Mutating a minibinder against the Ribonuclease P protein component

The site on the Ribonuclease P protein component from Oscillospiraceae posed a mixed chemical problem: a binder had to pair with an exposed strand edge and cover nonpolar side chains while surrounded by arginines and lysines. All structures and binding outcomes here came from computation, and none was measured.

Target sequence: MNKQPKPLTLTLNKEFRHAYYQGKSCATPYFILYLVRGRTGMRRYGITTSKKLGGAVQRNRARRLLRTAVWALADELPPGKDLVFVARERILSAKSPEVAAALRSALQRVQREPASGVSRRRGKPPAKKAAVPAGSGKEA

Starting binder, 74 residues: GEEKEGEMIVALFSLAMERYEDEYKKYGLFLAIDLDVDIKINPKTGKKIYSANSKLYDKNDNLIAEIDLEIEEQ

Predicted starting complex, target first:
């Protein structure tokens, strides 16, 4: 239980920002996943919550759901990468298998290159997901 | 907006990962870092300050370490 007496401030450097901008991310209804270059032989992950999720009970629930999904997919995680999660409010109404399925899909999407060469260099991640017209009675 | 928040949150994780380097070496490869983030404004500069309480857990949900982190938007 030792706290480190290191300075409380961090200056972002170009190497960190370069990794962030060149890193891969994927938004789901339950979380945003950032796939960041890690270290050889390490698989690390972190779960971010904030007051937007509510109080401590809600934030702990989000963490439990994400932690459970990560452990369920432990053998499928890319080696040498760090996983950074930002929980989104919708996770609070999710069931554990739904979060795990979203993580599996997110891991595949974040590692794949777009099939189309059309510009995918949007700075804003796509927020829409699974809202196919099938739910409105149109089937492909 | 959201791109800036994501950048700052990844920076907080990078700081936490650096601070927990020895624990990762000692306890293994799958250690979870929790970050509980709060955003406030530095009243003297107007810049956002991202404060976080960070907890490190092993695979059995045992608390291994806890630190407080803070970064200021540039």
């Amino acid at each position: 239980m030792n706290k480190q007496p290191k300075p409380l401030t961090l200056t972002l450097n170009k190497e960190f920002r370069h990794a962030y901008y060149q890193g891969k991310s994927c938004a789901t209804p339950y979380f945003i996943l950032y796939l960041v270059r890690g270290r050889t032989g390490m698989r690390r992950y972190g779960i971010t919550t904030s007051k937007k999720l509510g109080g401590a009970v809600q934030r702990n629930r989000a963490r439990r759901l994400l932690r459970t999904a990560v452990w369920a997919l432990a053998d499928e995680l890319p080696p040498g990468k760090d996983l950074v999660f930002v929980a989104r409010e919708r996770i609070l109404s999710a069931k554990s298998p739904e979060v795990a399925a979203a993580l599996r899909s997110a891991l595949q999407r974040v590692q794949r290159e777009p099939a189309s060469g059309v510009s995918r260099r949007r700075g804003k991640p796509p927020a829409k997901k699974a809202a196919v017209p099938a739910g409105s009675g149109k089937e492909a | 907006g959201e791109e800036k928040e994501g950048e700052m949150i990844v920076a907080l994780f990078s700081l936490a990962m650096e601070r927990y380097e020895d624990e990762y070496k000692k306890y293994g490869l799958f250690l979870a870092i929790d970050l509980d983030v709060d955003i406030k404004i530095n009243p003297k500069t107007g810049k956002k300050i991202y404060s976080a309480n960070s907890k490190l857990y092993d695979k059995n949900d045992n608390l291994i370490a806890e630190i407080d982190l803070e970064i200021e938007e540039q």

The binder's first helix lay across the target's sheet, and its first strand paired with the target backbone from Y45 to T49. Each mutant was built on, and compared with, the best design so far, called the template.

Mutant 1 combined D36E and Y57G. Binder D36 had formed a salt bridge with target R59, and binder Y57 had grazed target R67. The predicted verdict was an equivalent binder. The pose shifted, but E36 kept the bridge, suggesting that either length of acidic side chain could serve.

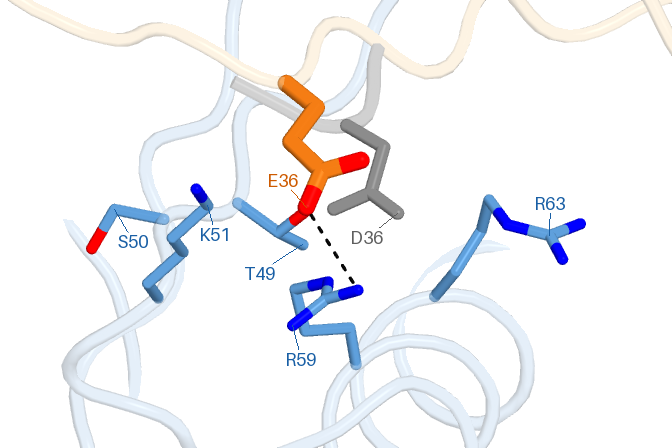
D36E near target K51, R59 and R63, with the old side chain gray, the new one orange and target residues blue. Dashes in these pictures mark polar contacts in a single prediction; only those that persist from model to model count as bonds in the text.

Mutant 2 carried F30L and E70H. Binder F30, in a loop, had nestled among target R43, W71, A74 and L77, while binder E70 lay against target L8. Versus the template, this was predicted to be an equally good binder. In a shifted pose, leucine covered much the same patch, apparently a sufficient nonpolar substitute, and histidine brushed target T9.

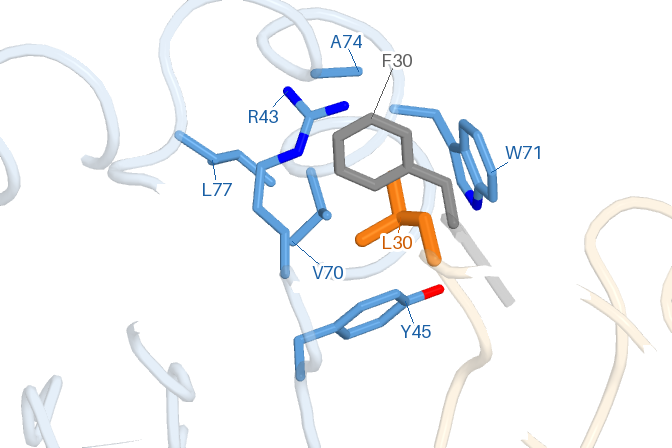
F30L among target R43, Y45, V70, W71, A74 and L77.

E3P and L35I made mutant 3. Binder E3 had skimmed target Y20, and binder L35 had paired with the backbone of target I47 and T49 while touching T48. Computed affinity held steady. Proline made no lasting contact; isoleucine lost T48 but kept the backbone hydrogen bonds, which probably mattered more.

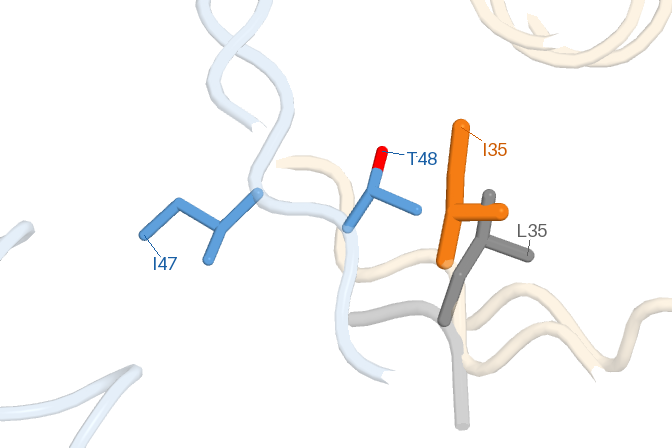
L35I beside target I47 and T48.

Mutant 4 introduced F13I, Y24F and V37A. Binder F13 had covered target G46, I47, T48 and V84, binder Y24 had leaned on target R44, and binder V37 had touched target T48 and paired with T49. Modelled binding strength seemed level with the template. Isoleucine retained G46 and V84, phenylalanine retained R44, and alanine only grazed target S50. New helix contacts with target R17, Y20 and Y21 may have offset the losses.

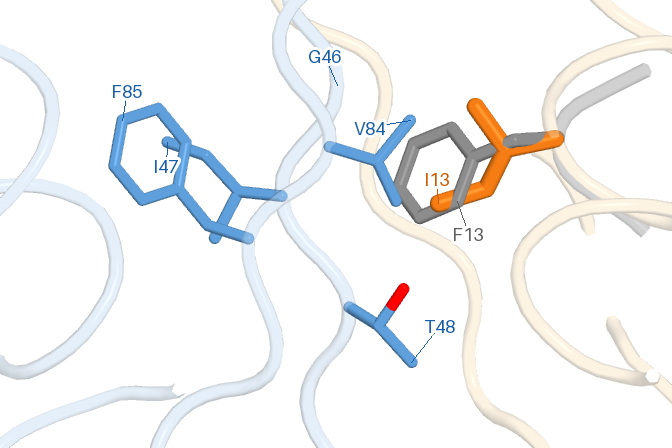
F13I over target G46, I47, T48 and V84.

Mutant 5 carried E3A, D36E and I71K. The old residues had, respectively, skimmed target Y20, bridged to target R59 and brushed target L8 and L10. Afterwards the binder was predicted to hold on about as tightly as the template. Alanine made no stable contact, the R59 bridge survived a pose shift, and lysine approached the like charge of target R17. New bridges from binder D61 to target R63 and R64 possibly compensated.

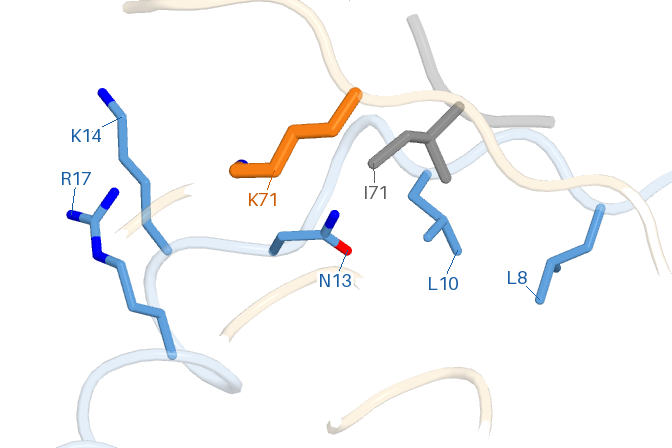
I71K near target L8, L10 and R17.

Mutant 6 paired F30Y, at the loop residue set among target R43, W71, A74 and L77, with L35I, alongside target I47 to T49. The computed verdict was an equivalent binder. Tyrosine kept only W71, while isoleucine preserved both strand pairing and the T48 contact. The loop's patch appeared tolerant of different bulky side chains.

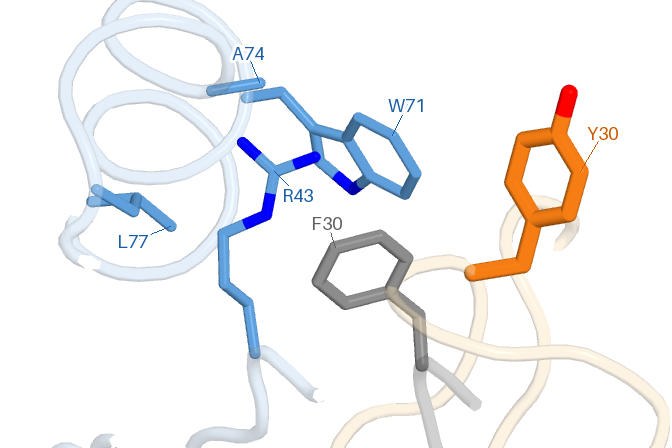
F30Y beside target R43, W71, A74 and L77.

Mutant 7 combined F13Y and A32S. Binder F13 had rested on target G46, I47, T48 and V84, and binder A32 on target Y45. Against the template, this was predicted to be the stronger binder, and both mutations were carried forward. The pose moved, serine stayed on Y45, and tyrosine kept G46 and V84 while hydrogen-bonding to target D82. A hydroxyl reaching a carboxylate at the rim of a nonpolar patch plausibly explained the gain, although neither mutation was tested alone.

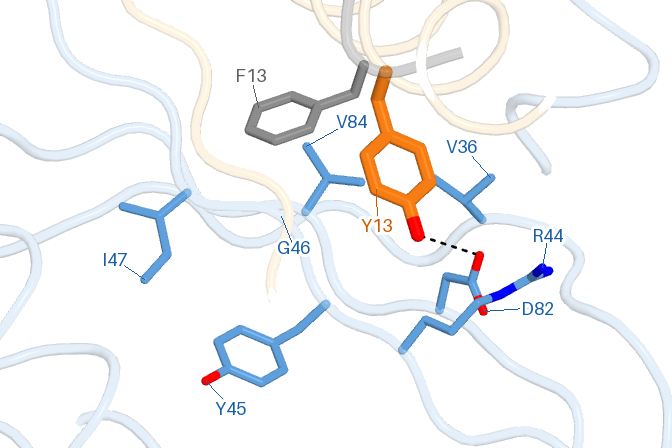
F13Y near target G46, D82 and V84.

Y13R and E72Q made mutant 8. Binder Y13 had contacted target G46, D82 and V84, whereas binder E72 had no regular partner. Predicted affinity fell sharply. No reliable pose emerged, so new contacts could not be assigned. Arginine might have paired with D82, but a flexible, charged chain was probably a poor replacement for a ring over G46 and V84.

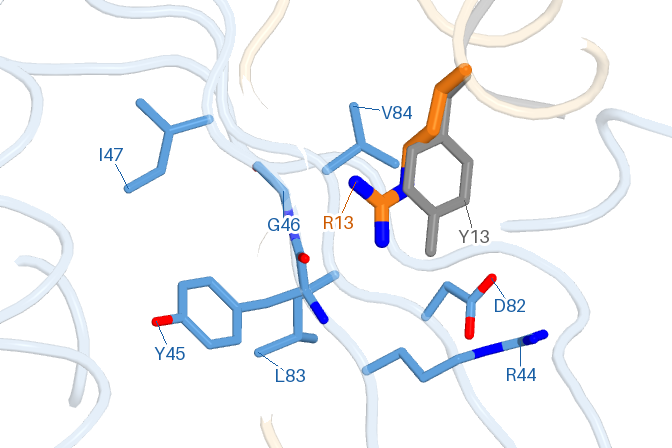
Y13R with target R44, G46, D82 and V84.

Mutant 9 introduced E3S, E18Y and L69F. In this template, binder E3 had touched target G123, binder E18 had hydrogen-bonded to target Y20, and binder L69 had grazed target L8. Modelled binding strength seemed lower than for the template. None of the replacements engaged the target consistently. Losing the Y20 bond may have contributed, but the three effects could not be separated.

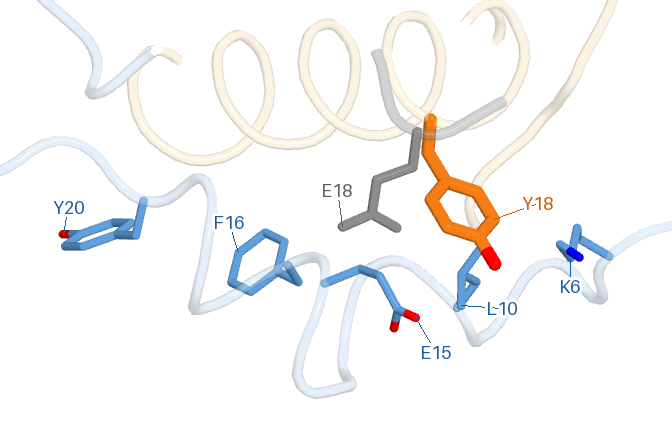
E18Y near target L10, F16 and Y20.

Mutant 10 carried Y13W and L31Q. Binder Y13 had hydrogen-bonded to target D82, and binder L31 had paired with the backbone of target Y45. The mutant was expected to hold on more loosely than the template. Tryptophan covered target G46, I47 and V84 but bonded to T48 instead of D82, and glutamine merely brushed Y45. Either lost hydrogen bond could have accounted for the decline.

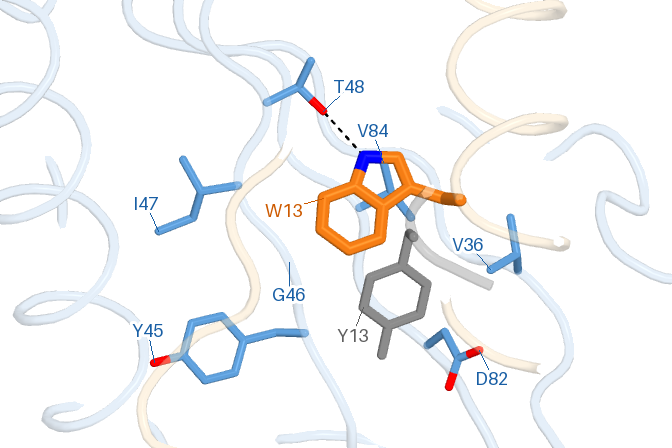
Y13W among target G46, I47, T48, D82 and V84.

Mutant 11 combined D38Y and L69V. Binder D38 had formed a salt bridge with target K51, and binder L69 had lightly touched target L8. The prediction was an equivalent binder. Neither new residue found a lasting partner, suggesting that this bridge was dispensable or balanced by new contacts elsewhere.

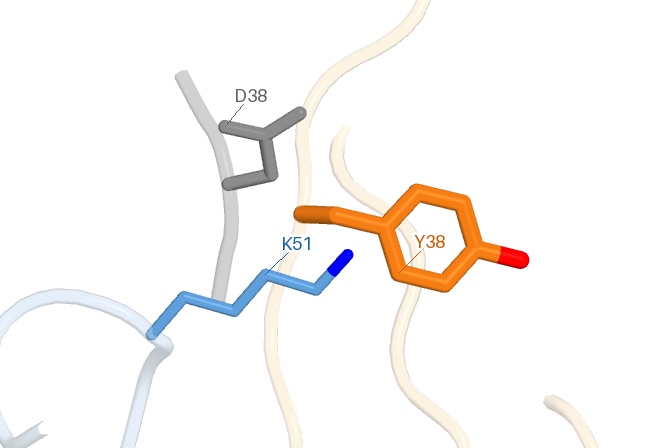
D38Y beside target K51.

Mutant 12 introduced M17T, K59E and I67L. Binder M17 had lain against target R44 and binder K59 against target W71, while binder I67 had no stable contact. Versus the template, this was probably the stronger binder according to the prediction, and it became the new template. The three positions kept their contact patterns, and binder S32 gained a hydrogen bond to target R67. The contacts explained little, though exchanging a positive charge for a negative one may have suited the basic surface.

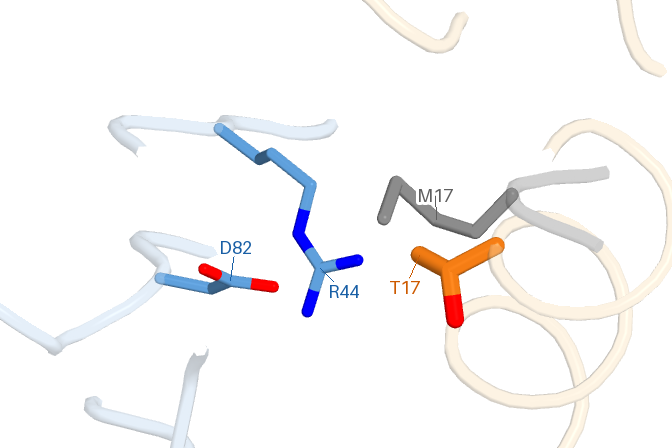
M17T near target R44 and D82.

D34E and A65S made mutant 13. Binder D34 had bridged to target R63, and binder A65 had lacked a regular partner. Computed affinity held steady. Glutamate kept the bridge and serine remained unengaged; as at binder position 36, the length of the acid seemed unimportant.

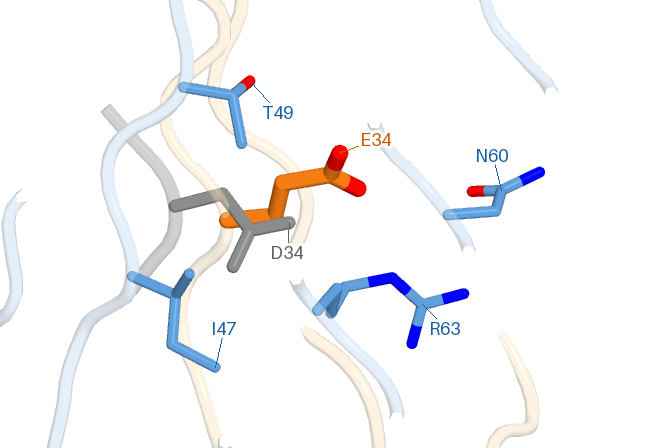
D34E near target I47, T49, N60 and R63.

Mutant 14 carried G6A, Y13H and S14E, all in the first helix. Binder G6 had grazed target Y34, binder Y13 had contacted target Y45, G46, D82 and V84, and binder S14 had touched target Y20. Predicted binding strength was far below the template's. The binder could not be placed with confidence. Histidine, smaller and more polar than tyrosine, may have covered the sheet poorly, although the new neighboring charge could also have been responsible.

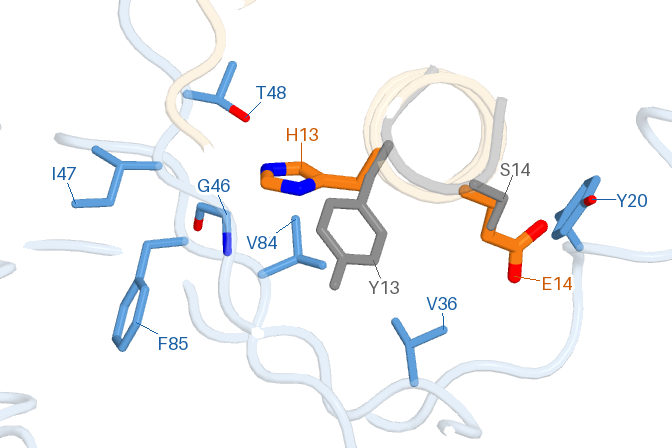
Y13H and S14E laid onto the earlier design's pose, near target Y20, G46, T48 and V84.

Mutant 15 combined S14H and L29D. Binder S14 had rested against target Y20, and binder L29, in a loop, against target M42. After these mutations the binder was predicted to hold on more tightly than the template, and both were kept. Aspartate hydrogen-bonded to the backbone of target R43, histidine just reached target R37, and binder E18 lost its bond to Y20, which was evidently not essential. An acid anchoring the loop in a basic region was the likelier, though unisolated, cause.

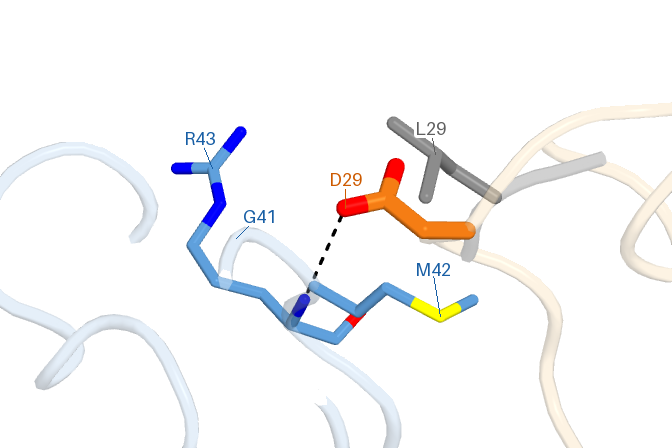
L29D beside target G41, M42 and R43.

Mutant 16 introduced G6A, S32G and D68E. Binder G6 had skimmed target Y34, binder S32 had sat on target Y45, and binder D68 had no lasting contact. The modelled verdict was an equivalent binder. In a shifted pose, alanine met target Y21 and Y34 and glutamate bridged to target K3, but glycine nearly lost Y45. Gains and losses may have cancelled.

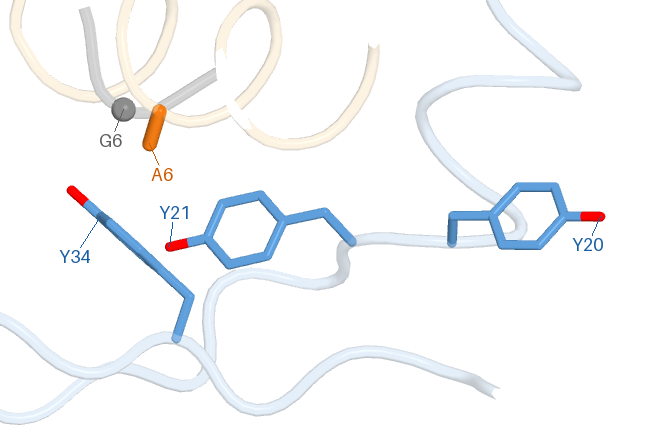
G6A near target Y20, Y21 and Y34.

Mutant 17 carried E2R and L15I, at helix positions that had not engaged the target consistently. Compared with the template, it was expected to be an equally good binder. Arginine touched target I32 but approached the like charge of target R88, and isoleucine met target L10. Repulsion may have offset the added packing, or these peripheral contacts were worth little.

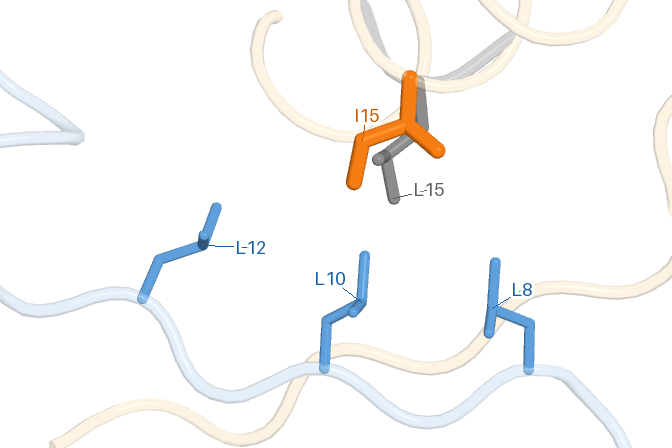
L15I near target L8, L10 and L12.

R19L, D68F and E72H made mutant 18. Binder R19 had brushed target K6, and the other two had lacked stable partners. Predicted affinity was essentially unchanged. The pose shifted, leucine met target L8, and binder F68 and H72 paired with the backbone of target L8 and L12, respectively. The contacts did not explain why this larger interface brought no gain.

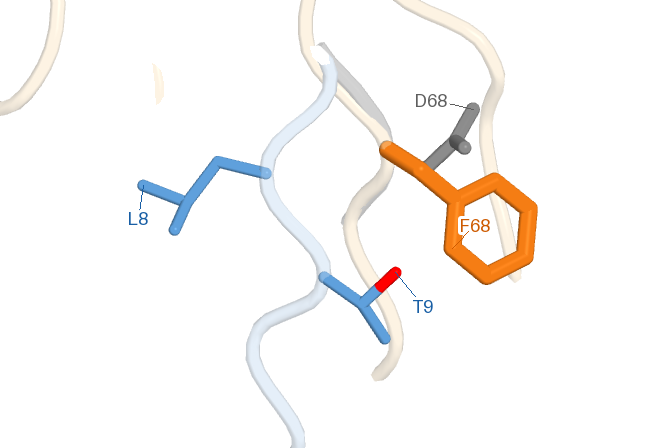
D68F near target L8 and T9, with the old binder laid onto the new pose.

The best design overall was mutant 15, carrying F13Y, S14H, M17T, L29D, A32S, K59E and I67L. It was predicted to bind far better than the starting design, with a confidently modelled interface.

Final binder: GEEKEGEMIVALYHLATERYEDEYKKYGDFLSIDLDVDIKINPKTGKKIYSANSKLYDENDNLIAELDLEIEEQ

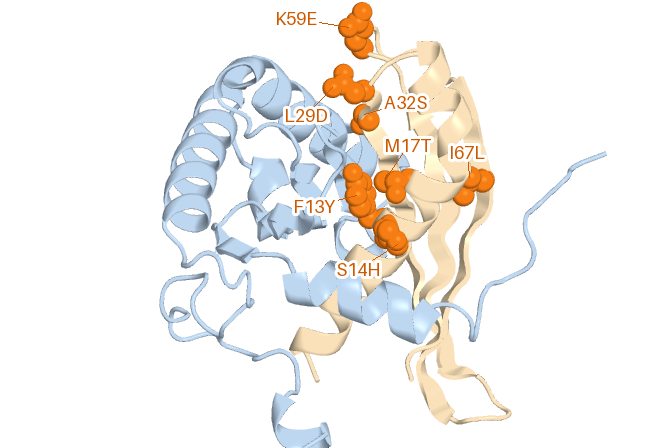
The final complex, with the target pale blue, the binder pale orange and side chains that differ from the start as orange spheres.

The predictions favored tyrosine at binder position 13, covering target G46 and V84 and hydrogen-bonding to D82, with nonpolar binder I9 and V10 packed nearby. Binder positions 33, 35 and 37 supplied backbone pairing with target Y45, I47 and T49, and binder position 30 placed a bulky, largely nonpolar side chain against target W71. Acids met the basic rim: binder E21 faced target R39, and binder D34, D36 and D61 faced the target's R59, R63 and R67 cluster, with glutamate also accepted at 34 and 36. Acids at binder positions 29 and 59 each arrived in an improved mutant, always with other mutations.

The predictions disfavored the mutants with arginine or histidine at binder position 13 most strongly, and to a lesser degree Y13W with L31Q and the combination of E3S, E18Y and L69F. Extra contacts with the target's N-terminal segment brought no computed benefit. The favored binder kept its tyrosine and strand pairing intact and surrounded them with negative charge.